Substitutions in a minibinder against a DUF721 domain-containing protein

The target is a DUF721 domain-containing protein from a Saprospirales bacterium.

Target sequence: MMFKKSNEQKLGDILKQFSSKRKIKPGYDQYRVKKWWHENMGGMINEQTSGIYLKHKALYISVSSASLRSELNMSRDALREKINRELDGEVVEKIIVR

Starting binder sequence: SKLPNQEVVFDADKDSDDGIREILKGIYGLLGAPYDPSKSIPELLVYLEENYDFNEAVKNGKVKLDKNIKGKALVLSNDDYKIVIVIV

Here is the predicted structure of the unmutated complex.
């Protein structure tokens, strides 16, 4: 049914237009990835994560544990795919664990 | 029905942070959402996306949405507010 969807889409379109603006999108994507990380990785991983930074679609993850660093390096592709799927977009192109 | 005396016109194509914040503040008011001016624009956007279903708000009549065919504008209103967003 198209008529209700059309009106509802216009309000959502305005908000999507704001999040897609060149000035806004980098901060919006970084905020969403950081929030996703904090909500989905659990307390222990978050305690061991000293930094999350997204720049030019490269996600930099700084961790204080060598074992976590090794596990994340082995799981980079799966993690990237999961983040992009759950954020509904091509937000992350690569992951760099430090 | 009583219409509010306040009418705010926003330009959706504005690039300024203040312009975008004015539109978001209006949308927050229409939805009854708690607007926090200390939050960044990304935080304000994500809060709305996570806590309010815009499709449901229009569908159930909490927010009235109309389109001004003549002027490329969206008119959003409830009993207390009326917002006009100009789409260029």
């Amino acid at each position: 049914m198209m008529f209700k969807k059309s009106n509802e889409q216009k309000l959502g379109d305005i908000l999507k237009q704001f999040s897609s603006k060149r000035k806004i999108k980098p901060g919006y994507d970084q905020y969403r990835v950081k929030k996703w990380w904090h909500e989905n990785m659990g307390g222990m991983i978050n305690e061991q994560t000293s930094g999350i930074y997204l720049k030019h679609k490269a996600l930099y993850i700084s961790v204080s544990s060598a074992s976590l660093r090794s596990e994340l390096n082995m799981s980079r592709d799966a993690l990237r795919e999961k983040i992009n799927r759950e954020l509904d977009g091509e937000v992350v192109e690569k992951i760099i664990v430090r | 029905s009583k219409l509010p005396n306040q009418e705010v016109v926003f330009d959706a194509d504005k690039d300024s942070d203040d312009g975008i914040r004015e539109i978001l503040k209006g949308i927050y008011g229409l939805l009854g959402a708690p607007y926090d001016p200390s939050k960044s624009i990304p935080e304000l956007l994500v809060y709305l996306e996570e806590n309010y279903d815009f499709n449901e708000a229009v569908k159930n009549g909490k927010v009235k949405l109309d389109k001004n065919i003549k002027g490329k504008a969206l008119v959003l209103s409830n009993d207390d507010y009326k917002i006009v967003i100009v789409i260029v």

All structures and binding outcomes here are computed by a model, and none is measured experimentally.

1. Ile20Thr, Pro42Glu and Leu45Thr together are predicted to weaken binding greatly relative to the start. Originally, binder Ile20 and Leu45 both touch target Phe18, while Pro42 lies against target Gly27, Tyr28 and Tyr31. With all three made polar, the model cannot place the binder reliably, which suggests this aromatic surface needs nonpolar partners.

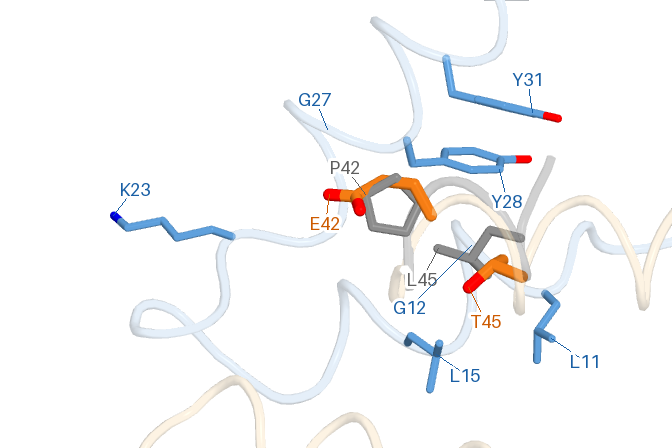
Pro42Glu and Leu45Thr near target Leu15, Tyr28 and Tyr31, with old side chains gray, new ones orange and target residues blue. Only one of the repeated predictions is pictured each time, with dashes for its possible hydrogen bonds; a bond that most other predictions lack is treated as absent in the text.

2. Pro42Glu, Glu43Asp and Glu50Asp, again made on the starting design, have a strongly negative predicted effect. Binder Pro42 and Glu43 normally meet target Tyr31, and Glu50 forms a salt bridge with target Lys35. No dependable complex emerges. The shorter acids may not reach their partners, or the new charge at 42 may be responsible.

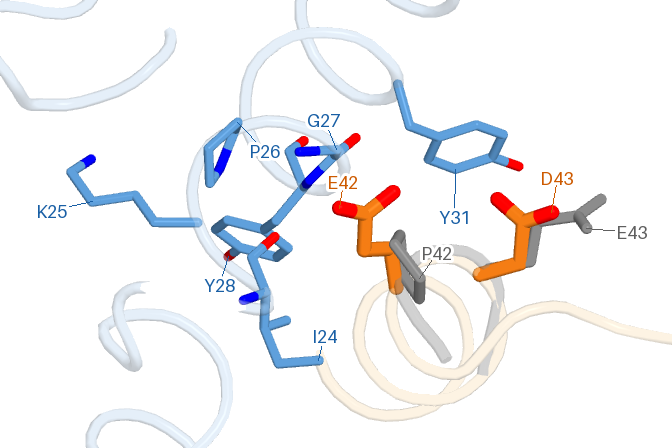
Pro42Glu and Glu43Asp, overlaid on the earlier pose, near target Gly27, Tyr28 and Tyr31.

3. With Glu43Asp and Ile85Phe, the design is much less likely to bind, by the model. The original side chains rest on target Tyr31 and Ile14 respectively, and their replacements have no clear placement. Lost reach at 43 and crowding at 85 are both plausible causes.

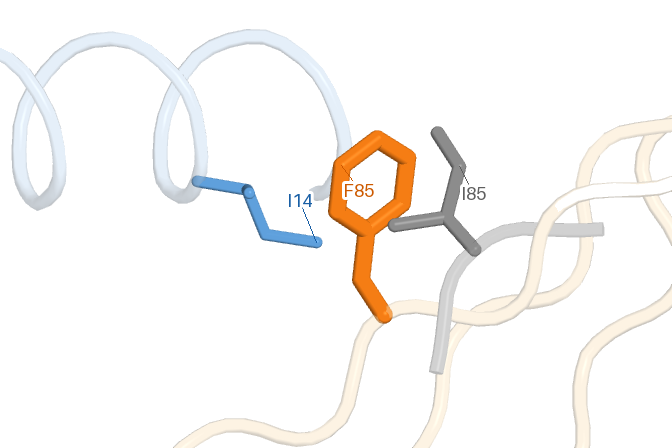
Ile85Phe beside target Ile14.

4. Ile20Arg alone is predicted to diminish binding. The arginine keeps isoleucine's contacts with target Phe18 and Ile24 but trades target Lys21 for Lys23. The binder shifts, gaining contact with target Leu15 while leaving target Asn7 and Glu8. Arginine's long stem can apparently still pack, but its charge probably suits this lysine-rich patch poorly.

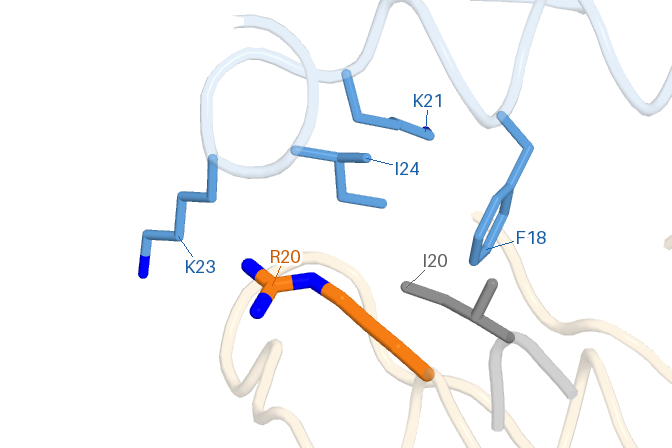
Ile20Arg among target Phe18, Lys21, Lys23 and Ile24.

5. Combining Ser16Ala, Glu49Met and Leu76Phe is predicted to destabilize the complex. Binder Met49 still touches target Tyr28 and adds target Lys16, but lacks glutamate's hydrogen bond to the tyrosine. Binder Phe76 adds contact with target Ile14, and position 16 stays peripheral. The lost hydrogen bond may outweigh the extra packing.

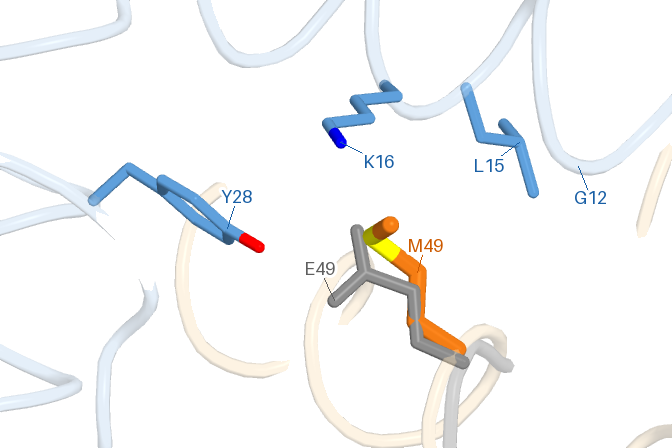
Glu49Met with target Leu15, Lys16 and Tyr28.

6. Asn55Gly and Leu74Glu leave predicted binding about the same, and neither is kept. Binder Gly55 only grazes target Glu8, where asparagine packs, and Glu74 gives up target Lys10 while retaining target Ile14. Both positions seem tolerant.

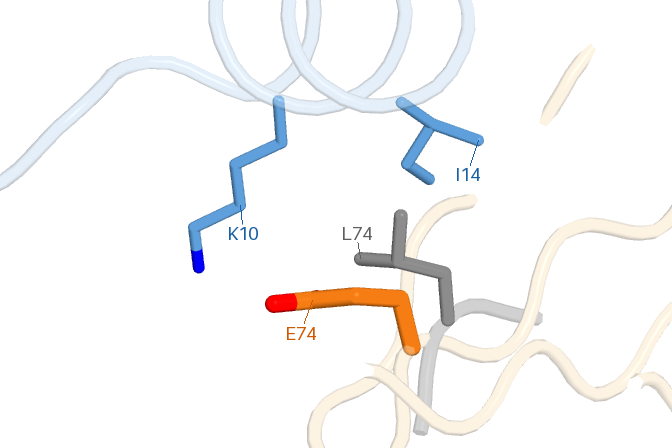
Leu74Glu next to target Lys10 and Ile14.

7. For Val58Arg, Lys59Glu and Leu65Lys, the predicted effect is strongly negative. In the starting binder, Val58 and Leu65 lean on target Glu8 and Asn7 respectively, with Lys59 hardly involved. The variant has no trustworthy docking arrangement, perhaps because charging two hydrophobic residues unsettles their loop.

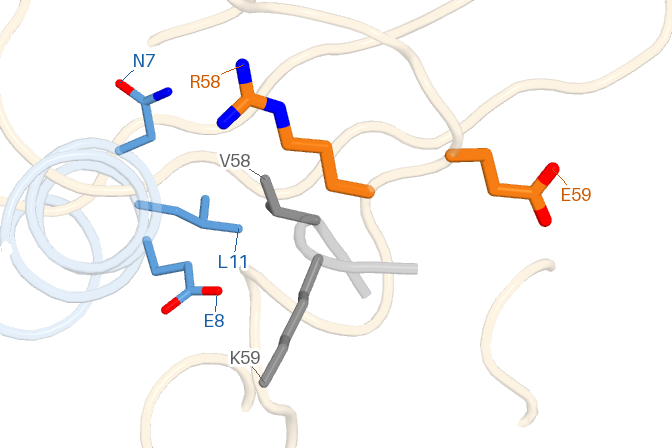
Val58Arg and Lys59Glu, superimposed on the earlier pose, near target Asn7, Glu8 and Leu11.

8. Asp15Lys with Glu43Ile is predicted to weaken binding sharply. Binder Asp15 forms a salt bridge with target Lys21, so a lysine there could turn attraction into repulsion. The binder's partner for target Tyr31 changes too, and the resulting complex is too uncertain to separate the effects.

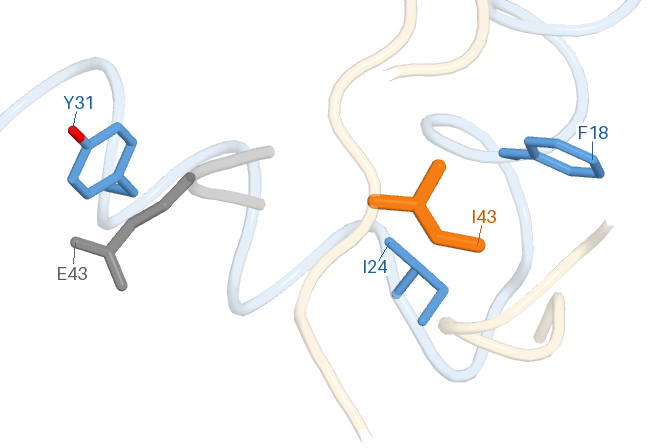
Glu43Ile, laid onto the earlier pose, with target Phe18, Ile24 and Tyr31.

9. Ile27Lys, Leu45Ile and Phe54Met are predicted to be roughly neutral, so the start remains the best design so far. Binder Ile45 retains target Phe18 and Tyr28 but loses Ser19, and binder Met54 retains target Leu15 but loses Leu11. Position 27 stays marginal. Keeping 45 and 54 hydrophobic seems to preserve enough packing.

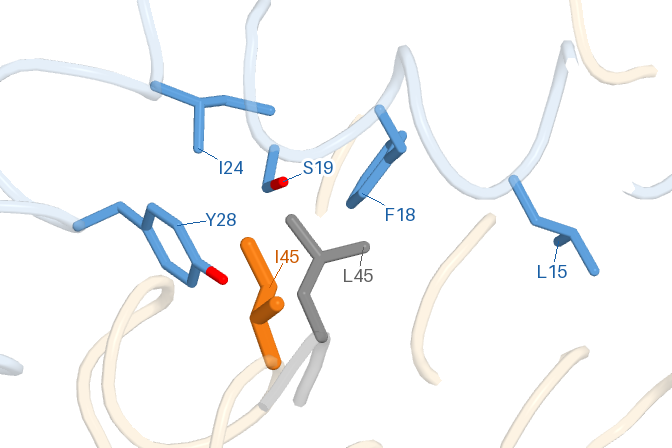
Leu45Ile with target Phe18, Ser19 and Tyr28.

10. A design carrying Glu43Tyr, Val46Ile and Lys59Asp is less likely to bind, by the model. Binder Val46 sits among target Tyr28, Tyr31, Arg32 and Lys35, sharing Tyr31 with binder Glu43. Two larger side chains might crowd this spot, though the new geometry is too doubtful to show it.

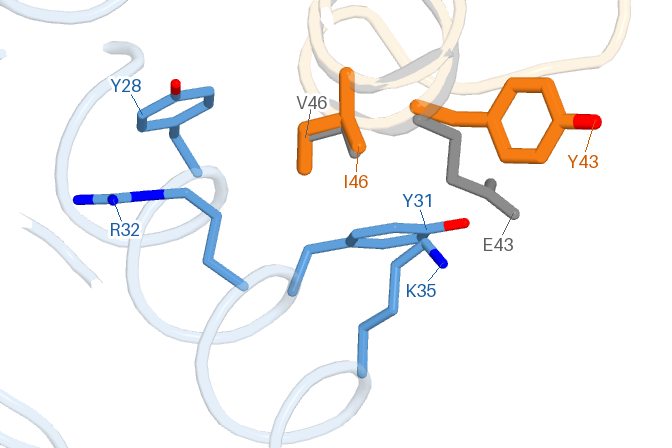
Val46Ile and Glu43Tyr near target Tyr28, Tyr31, Arg32 and Lys35.

11. Ser38Lys and Lys67Val are predicted to strengthen binding, and both are carried forward. Binder Lys67 sits close to the like charge of target Lys10, whereas Val67 packs against target Asn7 and Lys10 and makes backbone hydrogen bonds to both. Binder Leu45 and Leu48 also gain target Leu15, while some loop contacts disappear. Position 38 has no consistent partner, so relieved repulsion is the likelier explanation, although it is not tested alone.

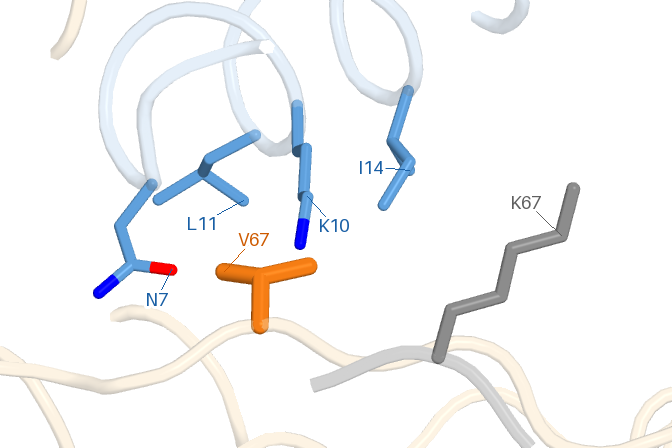
Lys67Val near target Asn7 and Lys10, with the old binder laid onto the new pose.

12. Adding Ala12Pro, Gly29Lys and Lys72Arg is predicted to boost binding greatly, making this the best design so far. Binder position 12, previously without a steady contact, now makes a backbone hydrogen bond to target Lys21, and binder Phe10 meets target Phe18. Proline may stiffen the loop in a useful shape. Positions 29 and 72 stay off the interface but could contribute indirectly.

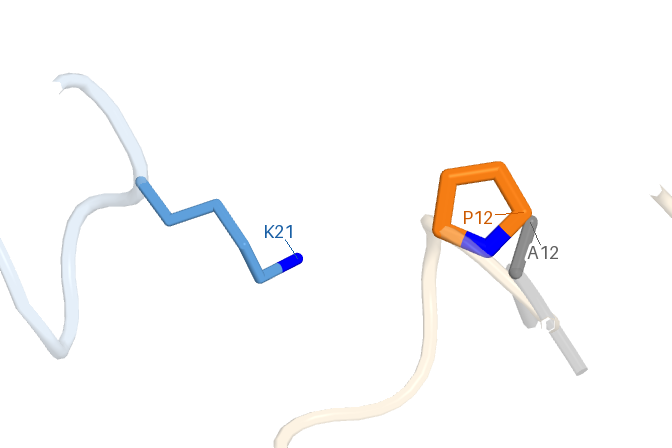
Ala12Pro beside target Lys21.

13. Ile41Leu, Glu49Arg and Asn55Ala are predicted to destabilize the complex severely. Beforehand, binder Ile41 touches target Ile24, Glu49 hydrogen-bonds to target Tyr28, and Asn55 only brushes target Gln9. The variant cannot be positioned with confidence. As in design 5, losing the glutamate is one suspect.

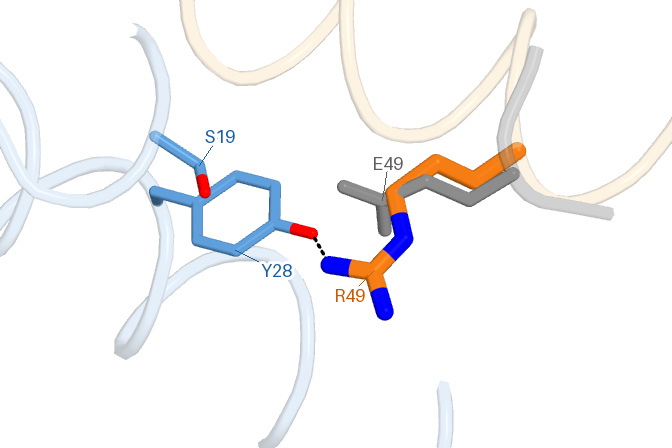
Glu49Arg with target Ser19 and Tyr28.

14. Phe10Tyr alone has a positive predicted effect and joins the best design so far. The ring stays on target Phe18, adds packing with target Gln17 and Lys21, and hydrogen-bonds to Gln17, presumably through its new hydroxyl. The backbones of binder Asp11 and Lys14 also bond to target Lys21. Tyrosine seems well suited to this border between hydrophobic and polar surface.

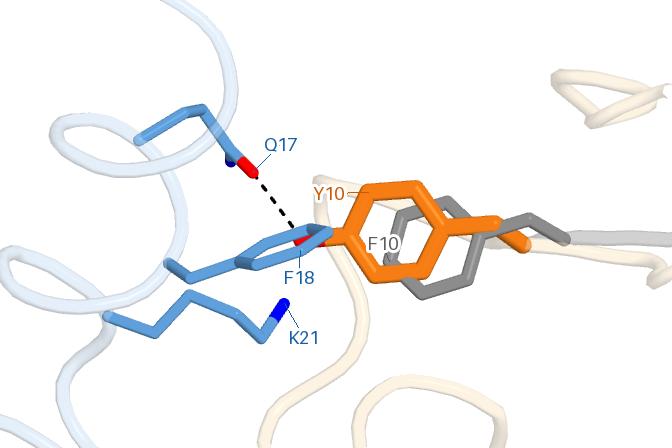
Phe10Tyr with target Gln17, Phe18 and Lys21.

15. Lys14Arg, Ile23Lys and Pro42Glu make binding far less likely, by the model, and no convincing complex forms. Binder Lys14 engages target Lys21 through its backbone, which arginine could also do. The other two substitutions look more costly, since they put charges where nonpolar side chains cover target Phe18 and Tyr28.

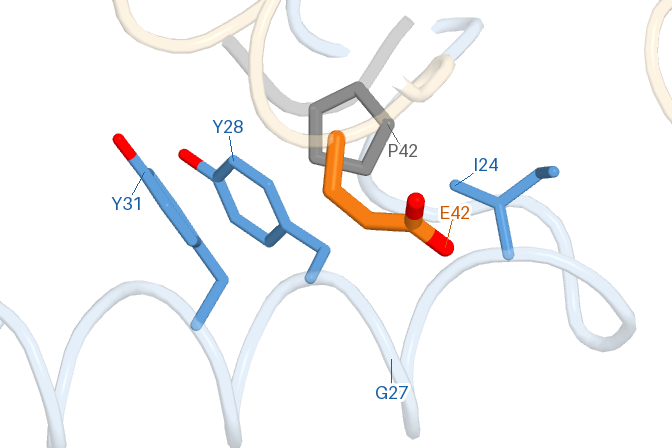
Pro42Glu near target Ile24, Gly27, Tyr28 and Tyr31.

16. Pairing Ile20Thr with Glu43Asp is predicted to diminish binding greatly. Binder Ile20 covers target Phe18 and Lys21, and Glu43 lies along target Tyr31. Both replacements offer less hydrocarbon for packing, which may explain why the model no longer settles on a placement.

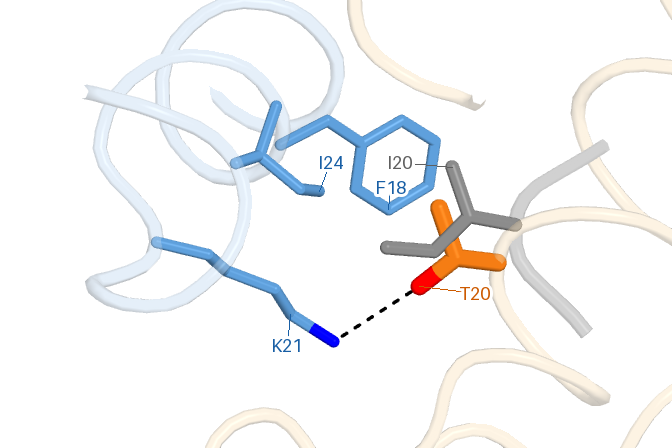
Ile20Thr with target Phe18, Lys21 and Ile24.

17. The predicted effect of Tyr10Leu and Val67Tyr is strongly negative. Binder Leu10 keeps only target Phe18, losing Gln17 and Lys21. Binder Tyr67 still touches target Lys10, but its backbone hydrogen bonds to that residue and target Asn7 are gone. New packing elsewhere apparently cannot replace these polar anchors.

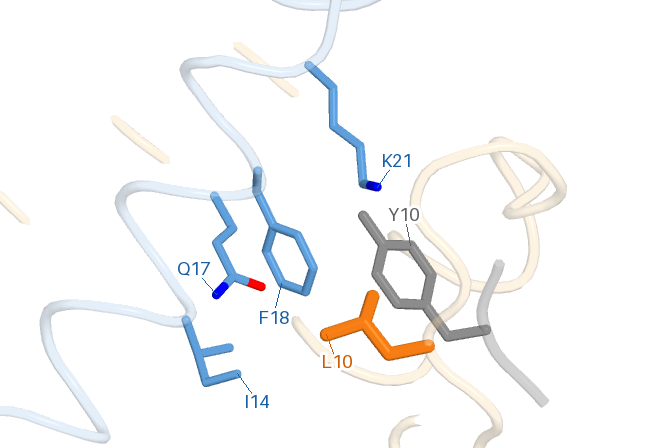
Tyr10Leu near target Gln17, Phe18 and Lys21.

18. Val46Ile and Ala57Ser are predicted to weaken binding substantially. Binder Ile46 keeps target Tyr28 and Tyr31 but loses Arg32, and binder Ser57 loses alanine's faint contacts. Farther away, binder Asp11 no longer bonds to target Lys21. With design 10, this hints at a valine-sized site, though the modest contact changes do not fully explain the drop.

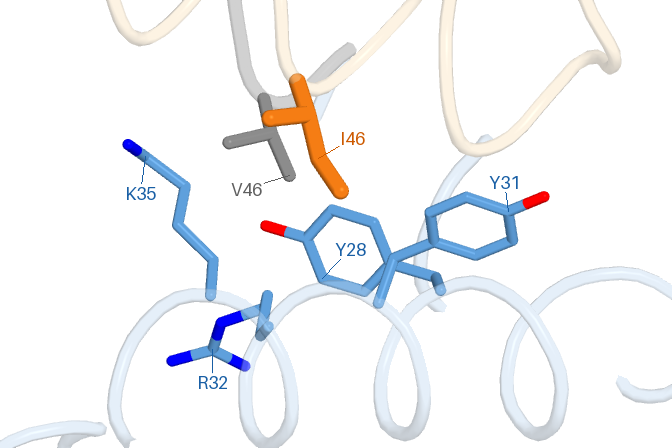
Val46Ile among target Tyr28, Tyr31, Arg32 and Lys35.

19. On its own, Asp15Leu is predicted to destabilize the complex greatly. In the best design so far, binder Asp15 forms a salt bridge with target Arg22. Leucine instead packs against target Phe18 and Lys21, while binder Tyr10 loses packing with target Gln17 and Lys21, and binder Asp11 loses its backbone bond. Leucine seems both to remove a useful charge and to compete with the tyrosine.

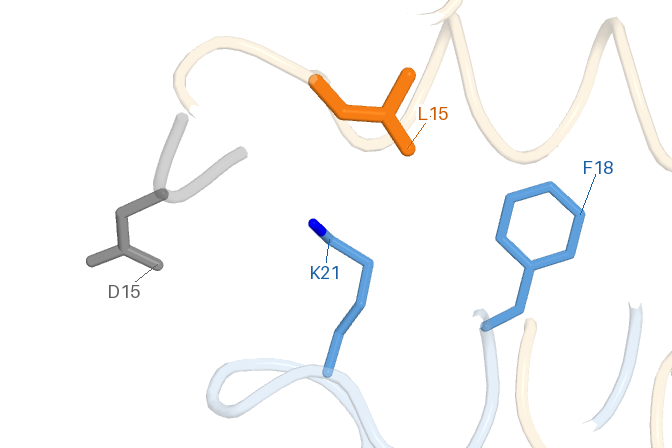
Asp15Leu near target Phe18 and Lys21, with the old binder overlaid on the new pose.

The best design overall is design 14, which carries Phe10Tyr, Ala12Pro, Gly29Lys, Ser38Lys, Lys67Val and Lys72Arg and is predicted to bind far better than the start.

Final binder sequence: SKLPNQEVVYDPDKDSDDGIREILKGIYKLLGAPYDPKKSIPELLVYLEENYDFNEAVKNGKVKLDVNIKGRALVLSNDDYKIVIVIV

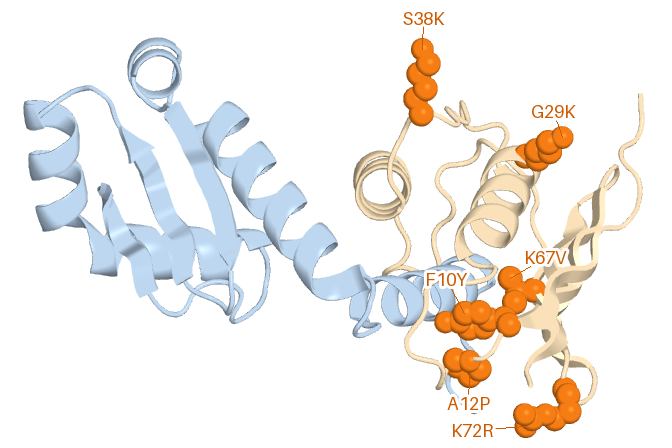
The whole final complex, with the target pale blue, the binder pale orange and side chains that differ from the start as orange spheres.

The predictions favor a hydrophobic center, with binder Ile20, Ile23, Leu24 and Leu45 around target Phe18, and binder Phe54 over target Leu11 and Leu15. Target Tyr28 and Tyr31 appear best served by compact nonpolar residues at binder positions 42 and 46, flanked by glutamates at 43 and 49, although that evidence comes from combined substitutions.

Around this center, the model favors hydrogen bonds and compatible charges. These come from a tyrosine at binder position 10 for target Gln17, a Pro12 loop offering its backbone to target Lys21, an aspartate at 15 for target Arg22, and a small, uncharged valine at 67 beside target Asn7 and Lys10. The predictions argue against polar replacements in the hydrophobic center, positive charges facing the target's lysines, and trading hydrogen bonds or salt bridges for extra packing.